# Mutating a nanobody against a DUF7344 domain

The target was a DUF7344 domain-containing protein from Haloarculaceae.

Target sequence: MLSNQRRRVALVTLSDASTPLDLETCAELIAERESGVDATDESVRNRVAATLHHVHFPKLSEFGMIDYDADANRVESVAD

Starting nanobody, numbered sequentially along the chain: EVQLVESGGGLVQPGGSLRLSCAASGGDSSTDMVGWFRQAPGKEREFVAAIILGLGLTAYADSVKGRFTISADNSKNTAYLQMNSLKPEDTAVYYCAKENDDGGPDWGQGTLVTVSS

Here is the predicted structure of the unmutated complex.
């Protein structure tokens, strides 16, 4: 449930944003939506970024929902 | 834990159509993404199409856009791949996959599609 919820929040967040979008910005935007708490806390952003990079964005990219460049830490596009 | 059964494969002429089904049982909980992948002999498995069930958002590989349509019937825990205008290049074993919270996706056993005159 929680993993799927982060992916859903990520997709909603990415659909509202302009691509390309770097990982750090993604993590900030998603952290704001999930916690409702100030996303300026570096440790919160770093933990969100790590799970996006290692878990969620690879799975979304594998299923064609986004184009994630893991070497550049950047979402290049979101499926139409 | 999740069991996936693909069906609907077969032999078809170029330009023909097939409809694949992926029925799921077990794990009724958190599966939001279902995808179809295919593997031709001697090639790596490649993405074909996917759908996010609650949102209805779909994605397609460029090679199948306009010819294939993914859909789902939530009441039956079943996803479908309608394949039209089939070409010899579409010949492959087609696999259904469901996103798995714990790691890689759960895979079915595959269904063979052969497009040949």

Every structure described here, and every gain, loss or neutral effect, was computed rather than measured.

## 1. Position 99

The first mutation was E to F at position 99, in the binder's CDR3. E99 formed a salt bridge with target R7 and lay against target K59 and F63.

In terms of predicted binding, the mutant was far inferior to the baseline, the starting nanobody. It had no reliable bound pose. A rigid aromatic ring probably fitted poorly between the basic side chains.

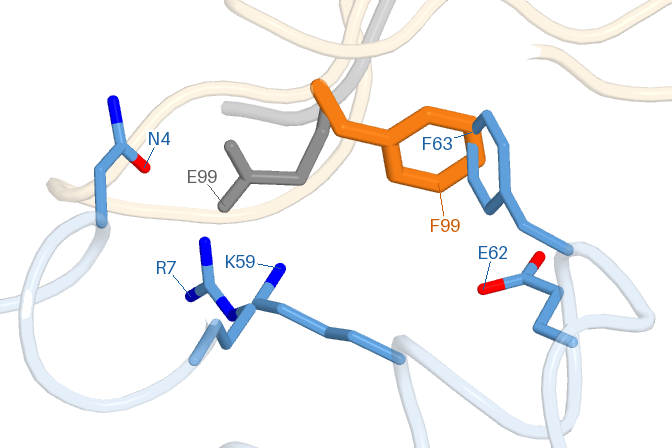
E to F at position 99 on the baseline pose, near target R7, K59 and F63, with the old side chain gray, the new one orange and target residues blue. Only one of the repeated predictions is pictured each time, with dashes for its possible hydrogen bonds; a bond that most other predictions lack is treated as absent in the text.

## 2. Positions 31, 32 and 97

This mutant combined T to L at position 31, D to Y at position 32 and A to V at position 97. In CDR1, T31 grazed target N4, while D32 rested on N4 and paired with target R8. A97 brushed target F63.

Set against the target, the mutant showed a large loss in computed affinity, and its placement was uncertain. Losing the D32 salt bridge was one plausible cause, although no mutation was tested separately.

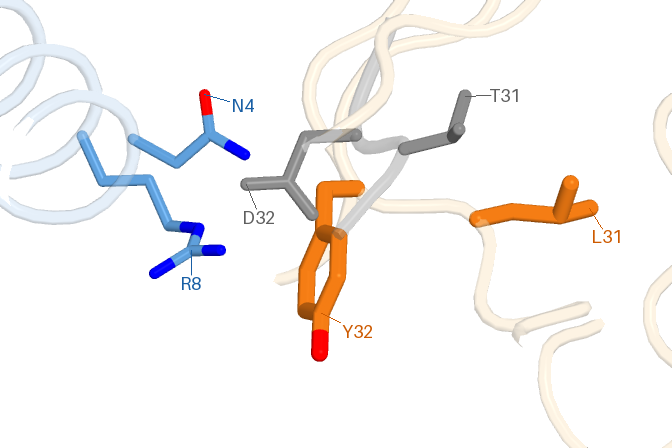
D to Y at position 32 and T to L at position 31, with target N4 and R8.

## 3. Positions 52, 97 and 101

The mutations were I to W at position 52, A to M at position 97 and D to Y at position 101. I52, in CDR2, contacted target L11 and M65. A97 lay just within reach of target F63, and D101 met target S3 and paired with R7.

Compared with the baseline, the prediction was much worse. No dependable complex emerged. All three side chains had grown, so crowding may have contributed.

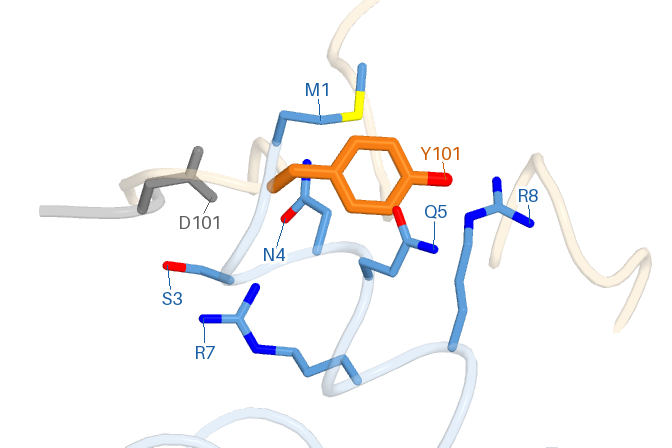
D to Y at position 101 on the baseline pose, near target S3, N4 and R7.

## 4. Position 59

The mutation was A to L at position 59. This CDR2 alanine sat against the target loop residues G64 and M65.

The mutant's predicted affinity decreased, and it could not be placed with confidence. Glycine lets a partner approach the backbone closely, which probably left room for a methyl group but not for leucine.

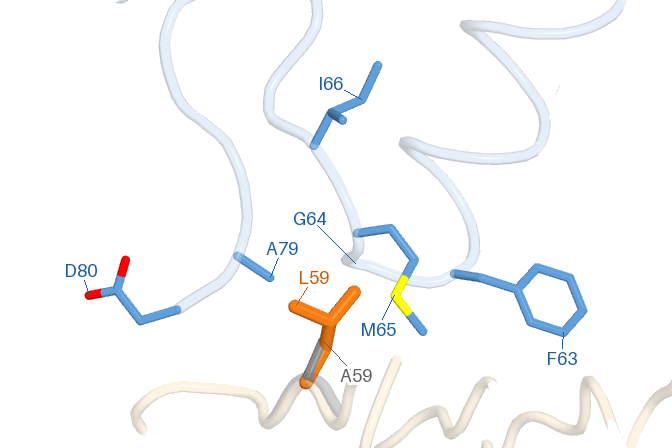
A to L at position 59 on the baseline pose, near target G64 and M65.

## 5. Position 99

Here the mutation was E to D at position 99, shortening the acid that paired with target R7 and leaned on K59 and F63.

Modelling suggested essentially unchanged binding, so E99 stayed. D99 formed salt bridges with both R7 and K59 but no longer lay against F63, and binder L57 picked up target L11. These gains and losses may have cancelled.

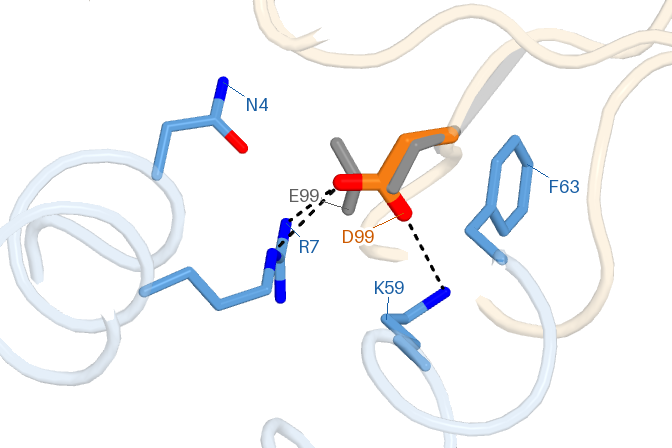
E to D at position 99, with target R7, K59 and F63.

## 6. Positions 97, 100 and 101

CDR3 received A to G at position 97, N to Y at position 100 and D to F at position 101. A97 skimmed target F63, N100 made a backbone hydrogen bond to target K59, and D101 contacted target S3 and R7.

These mutations presumably made the binder far inferior to the baseline in binding the target. No convincing pose was found. Two aromatic rings may have suited this charged surface poorly, or glycine may have loosened the loop's base.

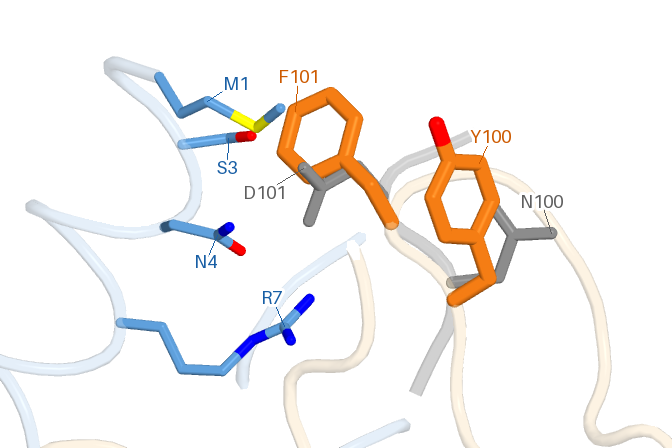
D to F at position 101 and N to Y at position 100, with target S3, N4 and R7.

## 7. Position 33

The mutation was M to Q at position 33. M33, in CDR1, nestled against target L60 and F63.

The computed result was a large loss in affinity, with no well-defined binding mode. Glutamine is close to methionine in size, so polarity was the likely problem: an amide gives up hydrogen bonds to water that a hydrophobic patch cannot replace.

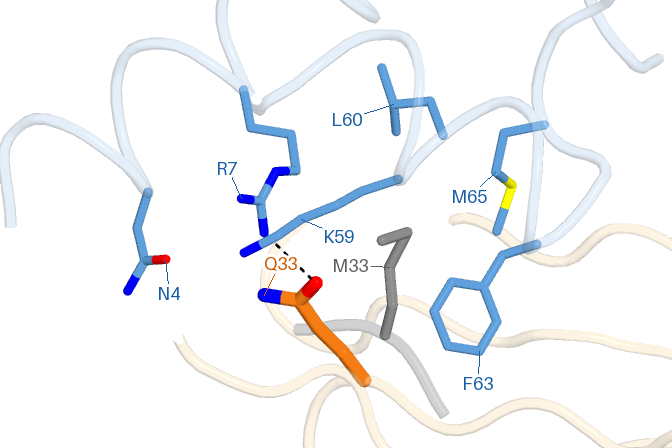
M to Q at position 33, with target L60, F63 and M65.

## 8. Position 30

This mutant carried S to Q at position 30. S30, in CDR1, made a backbone hydrogen bond to target N4.

Mutant and baseline were predicted to be about equivalent, and S30 was retained. Q30 kept the bond, as might be expected of a backbone contact. Elsewhere, binder D101 gained a hydrogen bond to target S3, while binder F37 lost touch with target E62.

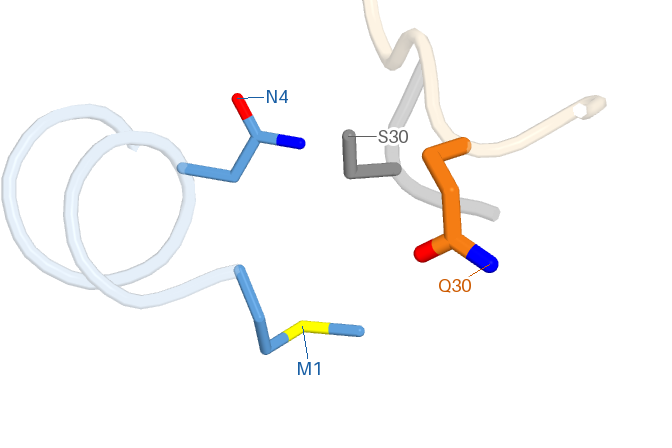
S to Q at position 30, with target M1 and N4.

## 9. Position 31

The mutation was T to N at position 31, where threonine made only glancing contact with target N4.

The mutant's predicted affinity increased, and it became the baseline. N31 touched N4 just as lightly, so the contacts did not explain the gain.

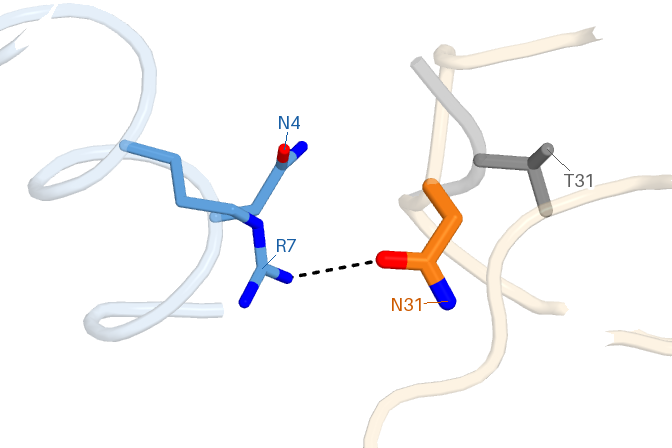
T to N at position 31, with target N4 and R7.

## 10. Positions 55, 58 and 101

The mutations were L to F at position 55, T to Y at position 58 and D to R at position 101. In CDR2, L55 lay along target R8, and T58 grazed target M65 and A79. D101 paired with target R7.

The calculation suggested much poorer binding and gave no trustworthy pose. Arginine could have been repelled by R7, but either new ring might also have been responsible.

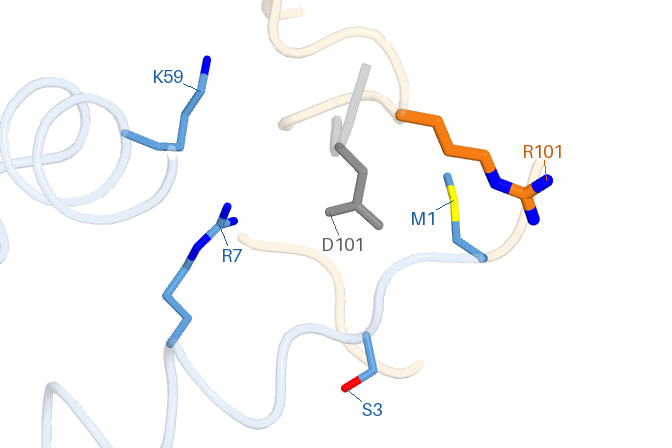
D to R at position 101, with target S3, R7 and K59.

## 11. Position 58

This mutant had only T to L at position 58, a residue on the fringe of target M65 and A79.

For predicted binding, leucine left the binder far inferior to the baseline, without a settled pose. Such slight contacts did not account for the loss. Threonine, which favors β-strands, may have supported the shape of CDR2.

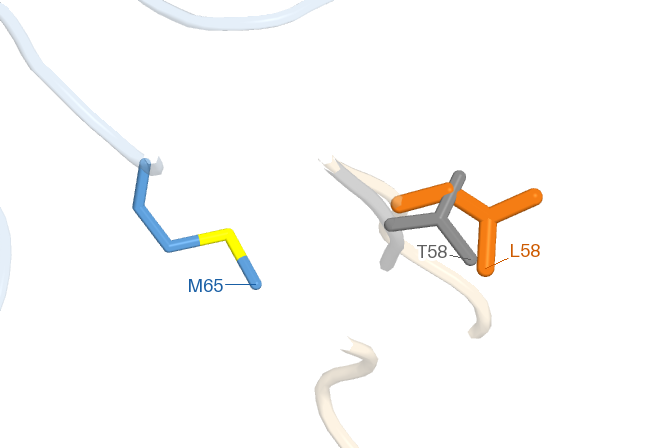
T to L at position 58, with target M65.

## 12. Position 52

The mutation was I to F at position 52, where isoleucine contacted target L11 and M65.

The computed outcome was no appreciable change in affinity, and the baseline kept I52. F52 reached target R8 and L60 as well, and binder L55 gained L11. However, binder S30 lost its hydrogen bond to target N4, and binder D32 its salt bridge with R8. These losses possibly offset the wider packing.

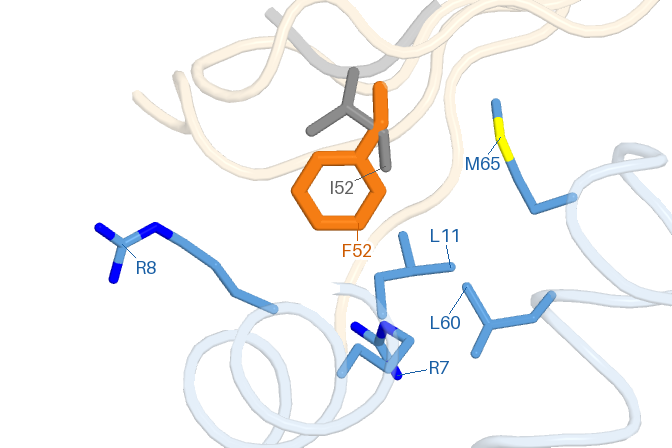
I to F at position 52, with target R8, L11, L60 and M65.

## 13. Position 57

The mutation was L to I at position 57. This CDR2 leucine rested on target L11.

Relative to the baseline, modelled binding was about equivalent, so L57 remained. I57 made the same contact, suggesting that either hydrophobic isomer could cover L11.

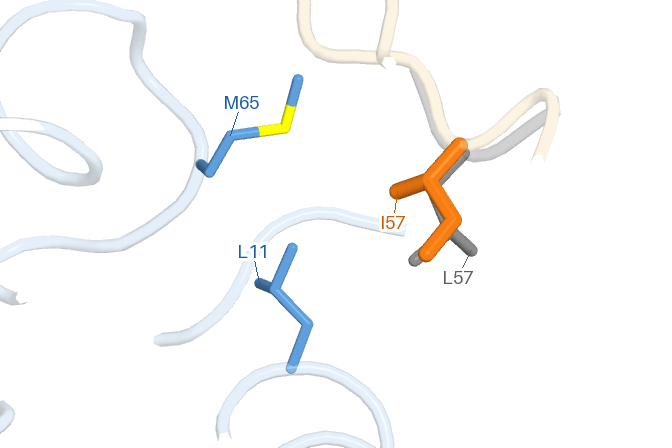
L to I at position 57, with target L11 and M65.

## 14. Position 105

This mutant carried P to N at position 105. The CDR3 proline lay against target E62 and F63.

Its predicted affinity increased, making it the new baseline. N105 stayed against F63 and hydrogen-bonded to target K59 and E62. An amide both accepts and donates hydrogen bonds, which probably suited this lysine and glutamate. The gain came even though binder E99 lost its contact with F63 and a salt bridge to K59, and binder N100 lost its backbone bond to K59.

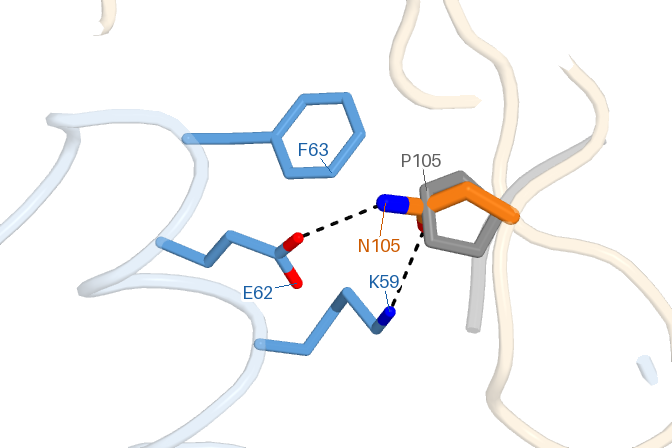
P to N at position 105, with target K59, E62 and F63.

## 15. Positions 31, 34 and 97

The mutations were N to H at position 31, V to A at position 34 and A to P at position 97. N31 brushed target N4, while V34 and A97 only just reached target F63.

Modelling suggested poorer binding. H31 had no persistent target contact, and A34 and P97 remained marginal. Binder D32 gained contact with N4, but binder N105 slipped off F63. Altered support beneath the loops was a possible cause.

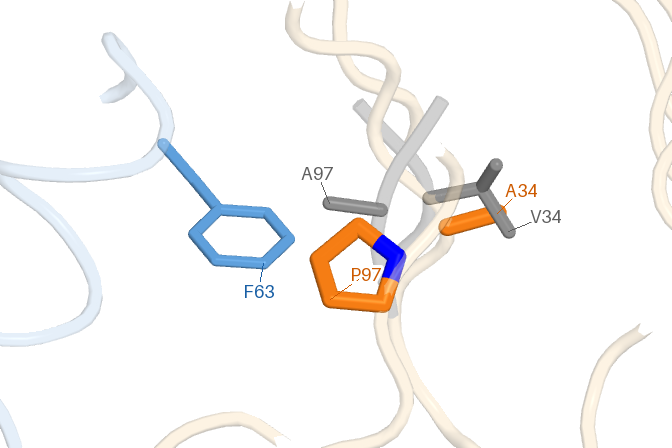
V to A at position 34 and A to P at position 97, with target F63.

## 16. Positions 55, 57 and 105

This mutant combined L to D at position 55, L to T at position 57 and N to H at position 105. L55 contacted target R8, and L57 target L11. N105 bonded to target K59 and E62 and lay against F63.

The changes presumably left binding far inferior to that of the baseline, and the pose was unresolved. Both hydrophobic cover and hydrogen bonding may have suffered, but their effects could not be separated.

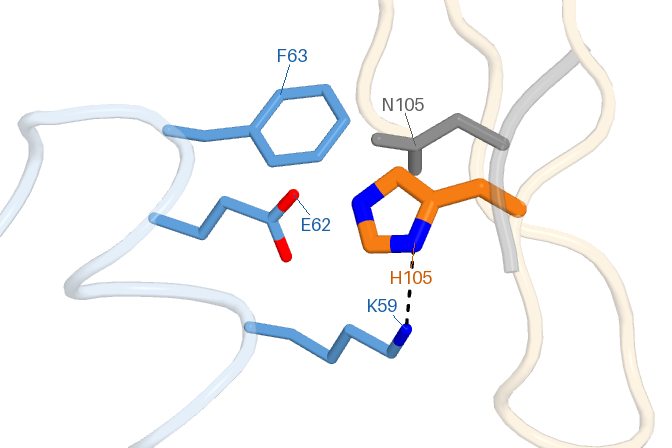
N to H at position 105, with target K59, E62 and F63.

## 17. Positions 52, 99 and 101

The mutations were I to F at position 52, E to N at position 99 and D to E at position 101. I52 contacted target L11 and M65, and E99 paired with target R7 and leaned on K59. D101 by then had no stable target contact.

The computed result was a gain in affinity, and all three mutations entered the baseline. F52 spread across target R7, R8, L11, L60 and M65, N99 lay against K59 and F63, and E101 remained unengaged. Binder D32 took over the salt bridge with R7 and touched target N4, while binder L55 reached L11. F52 alone had been neutral in an earlier baseline, so the gain probably depended on the combination.

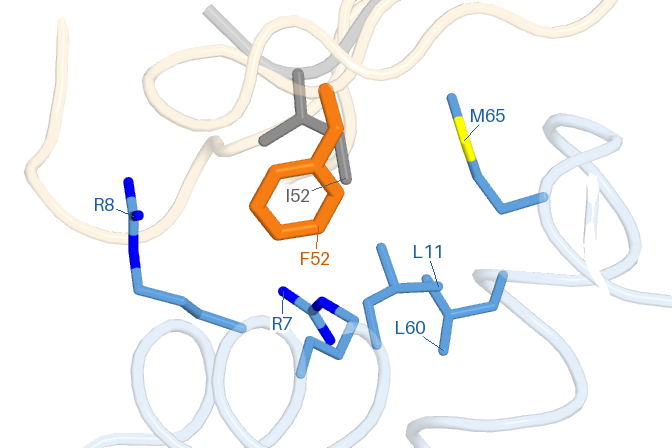
I to F at position 52, with target R7, R8, L11, L60 and M65.

## 18. Positions 52, 98 and 99

The mutations were F to V at position 52, K to G at position 98 and N to M at position 99. F52 spanned target R7, R8, L11, L60 and M65. K98 grazed target F63, and N99 contacted K59 and F63.

Against the baseline, predicted binding was worse. V52 retained only L11 and M65, G98 had no lasting contact, and M99 added R7. Binder L55 lost target L11 and V12, and binder M33 traded K59 for M65. Binder N100 gained a backbone bond to R7, and E101 touched target N4. Thinner packing around L11 may have outweighed these additions, although no single mutation could be blamed.

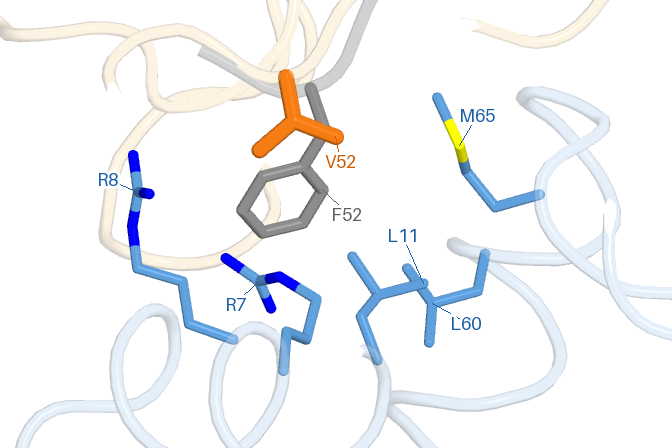
F to V at position 52, with target R7, R8, L11, L60 and M65.

## The resulting design

The best design was mutant 17, which carried N31, F52, N99, E101 and N105. It had a confidently modelled interface and was predicted to bind far better than the starting nanobody.

Final sequence: EVQLVESGGGLVQPGGSLRLSCAASGGDSSNDMVGWFRQAPGKEREFVAAIFLGLGLTAYADSVKGRFTISADNSKNTAYLQMNSLKPEDTAVYYCAKNNEDGGNDWGQGTLVTVSS

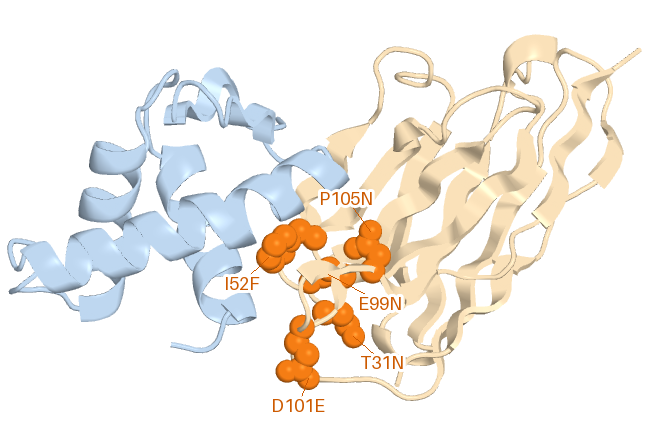
The final complex, with the target pale blue, the binder pale orange and the side chains that differ from the start as orange spheres.

The predictions favored hydrophobic cover for the target's helical L11, L60 and F63 and its loop residue M65. Binder M33, F37, F47 and A50 surrounded F63, while F52, L55 and L57 covered L11. Isoleucine also served at 52 and 57, and small A59 suited the approach to target G64.

For the charged surroundings, the predictions favored compact polar residues. Binder D32 paired with target R7, N105 bonded to target K59 and E62, and the backbone of binder G103 and G104 also engaged K59. Position 99 accepted either acid or, in combination, asparagine. Asparagine was preferred at 31 for reasons that remained unclear.

The clearest mutations to avoid, each predicted to weaken binding on its own, were glutamine at 33, leucine at 58 or 59, and phenylalanine at 99. Replacing A97 or putting an aromatic or basic residue at 101 was also disfavored, but only on the evidence of combined mutants.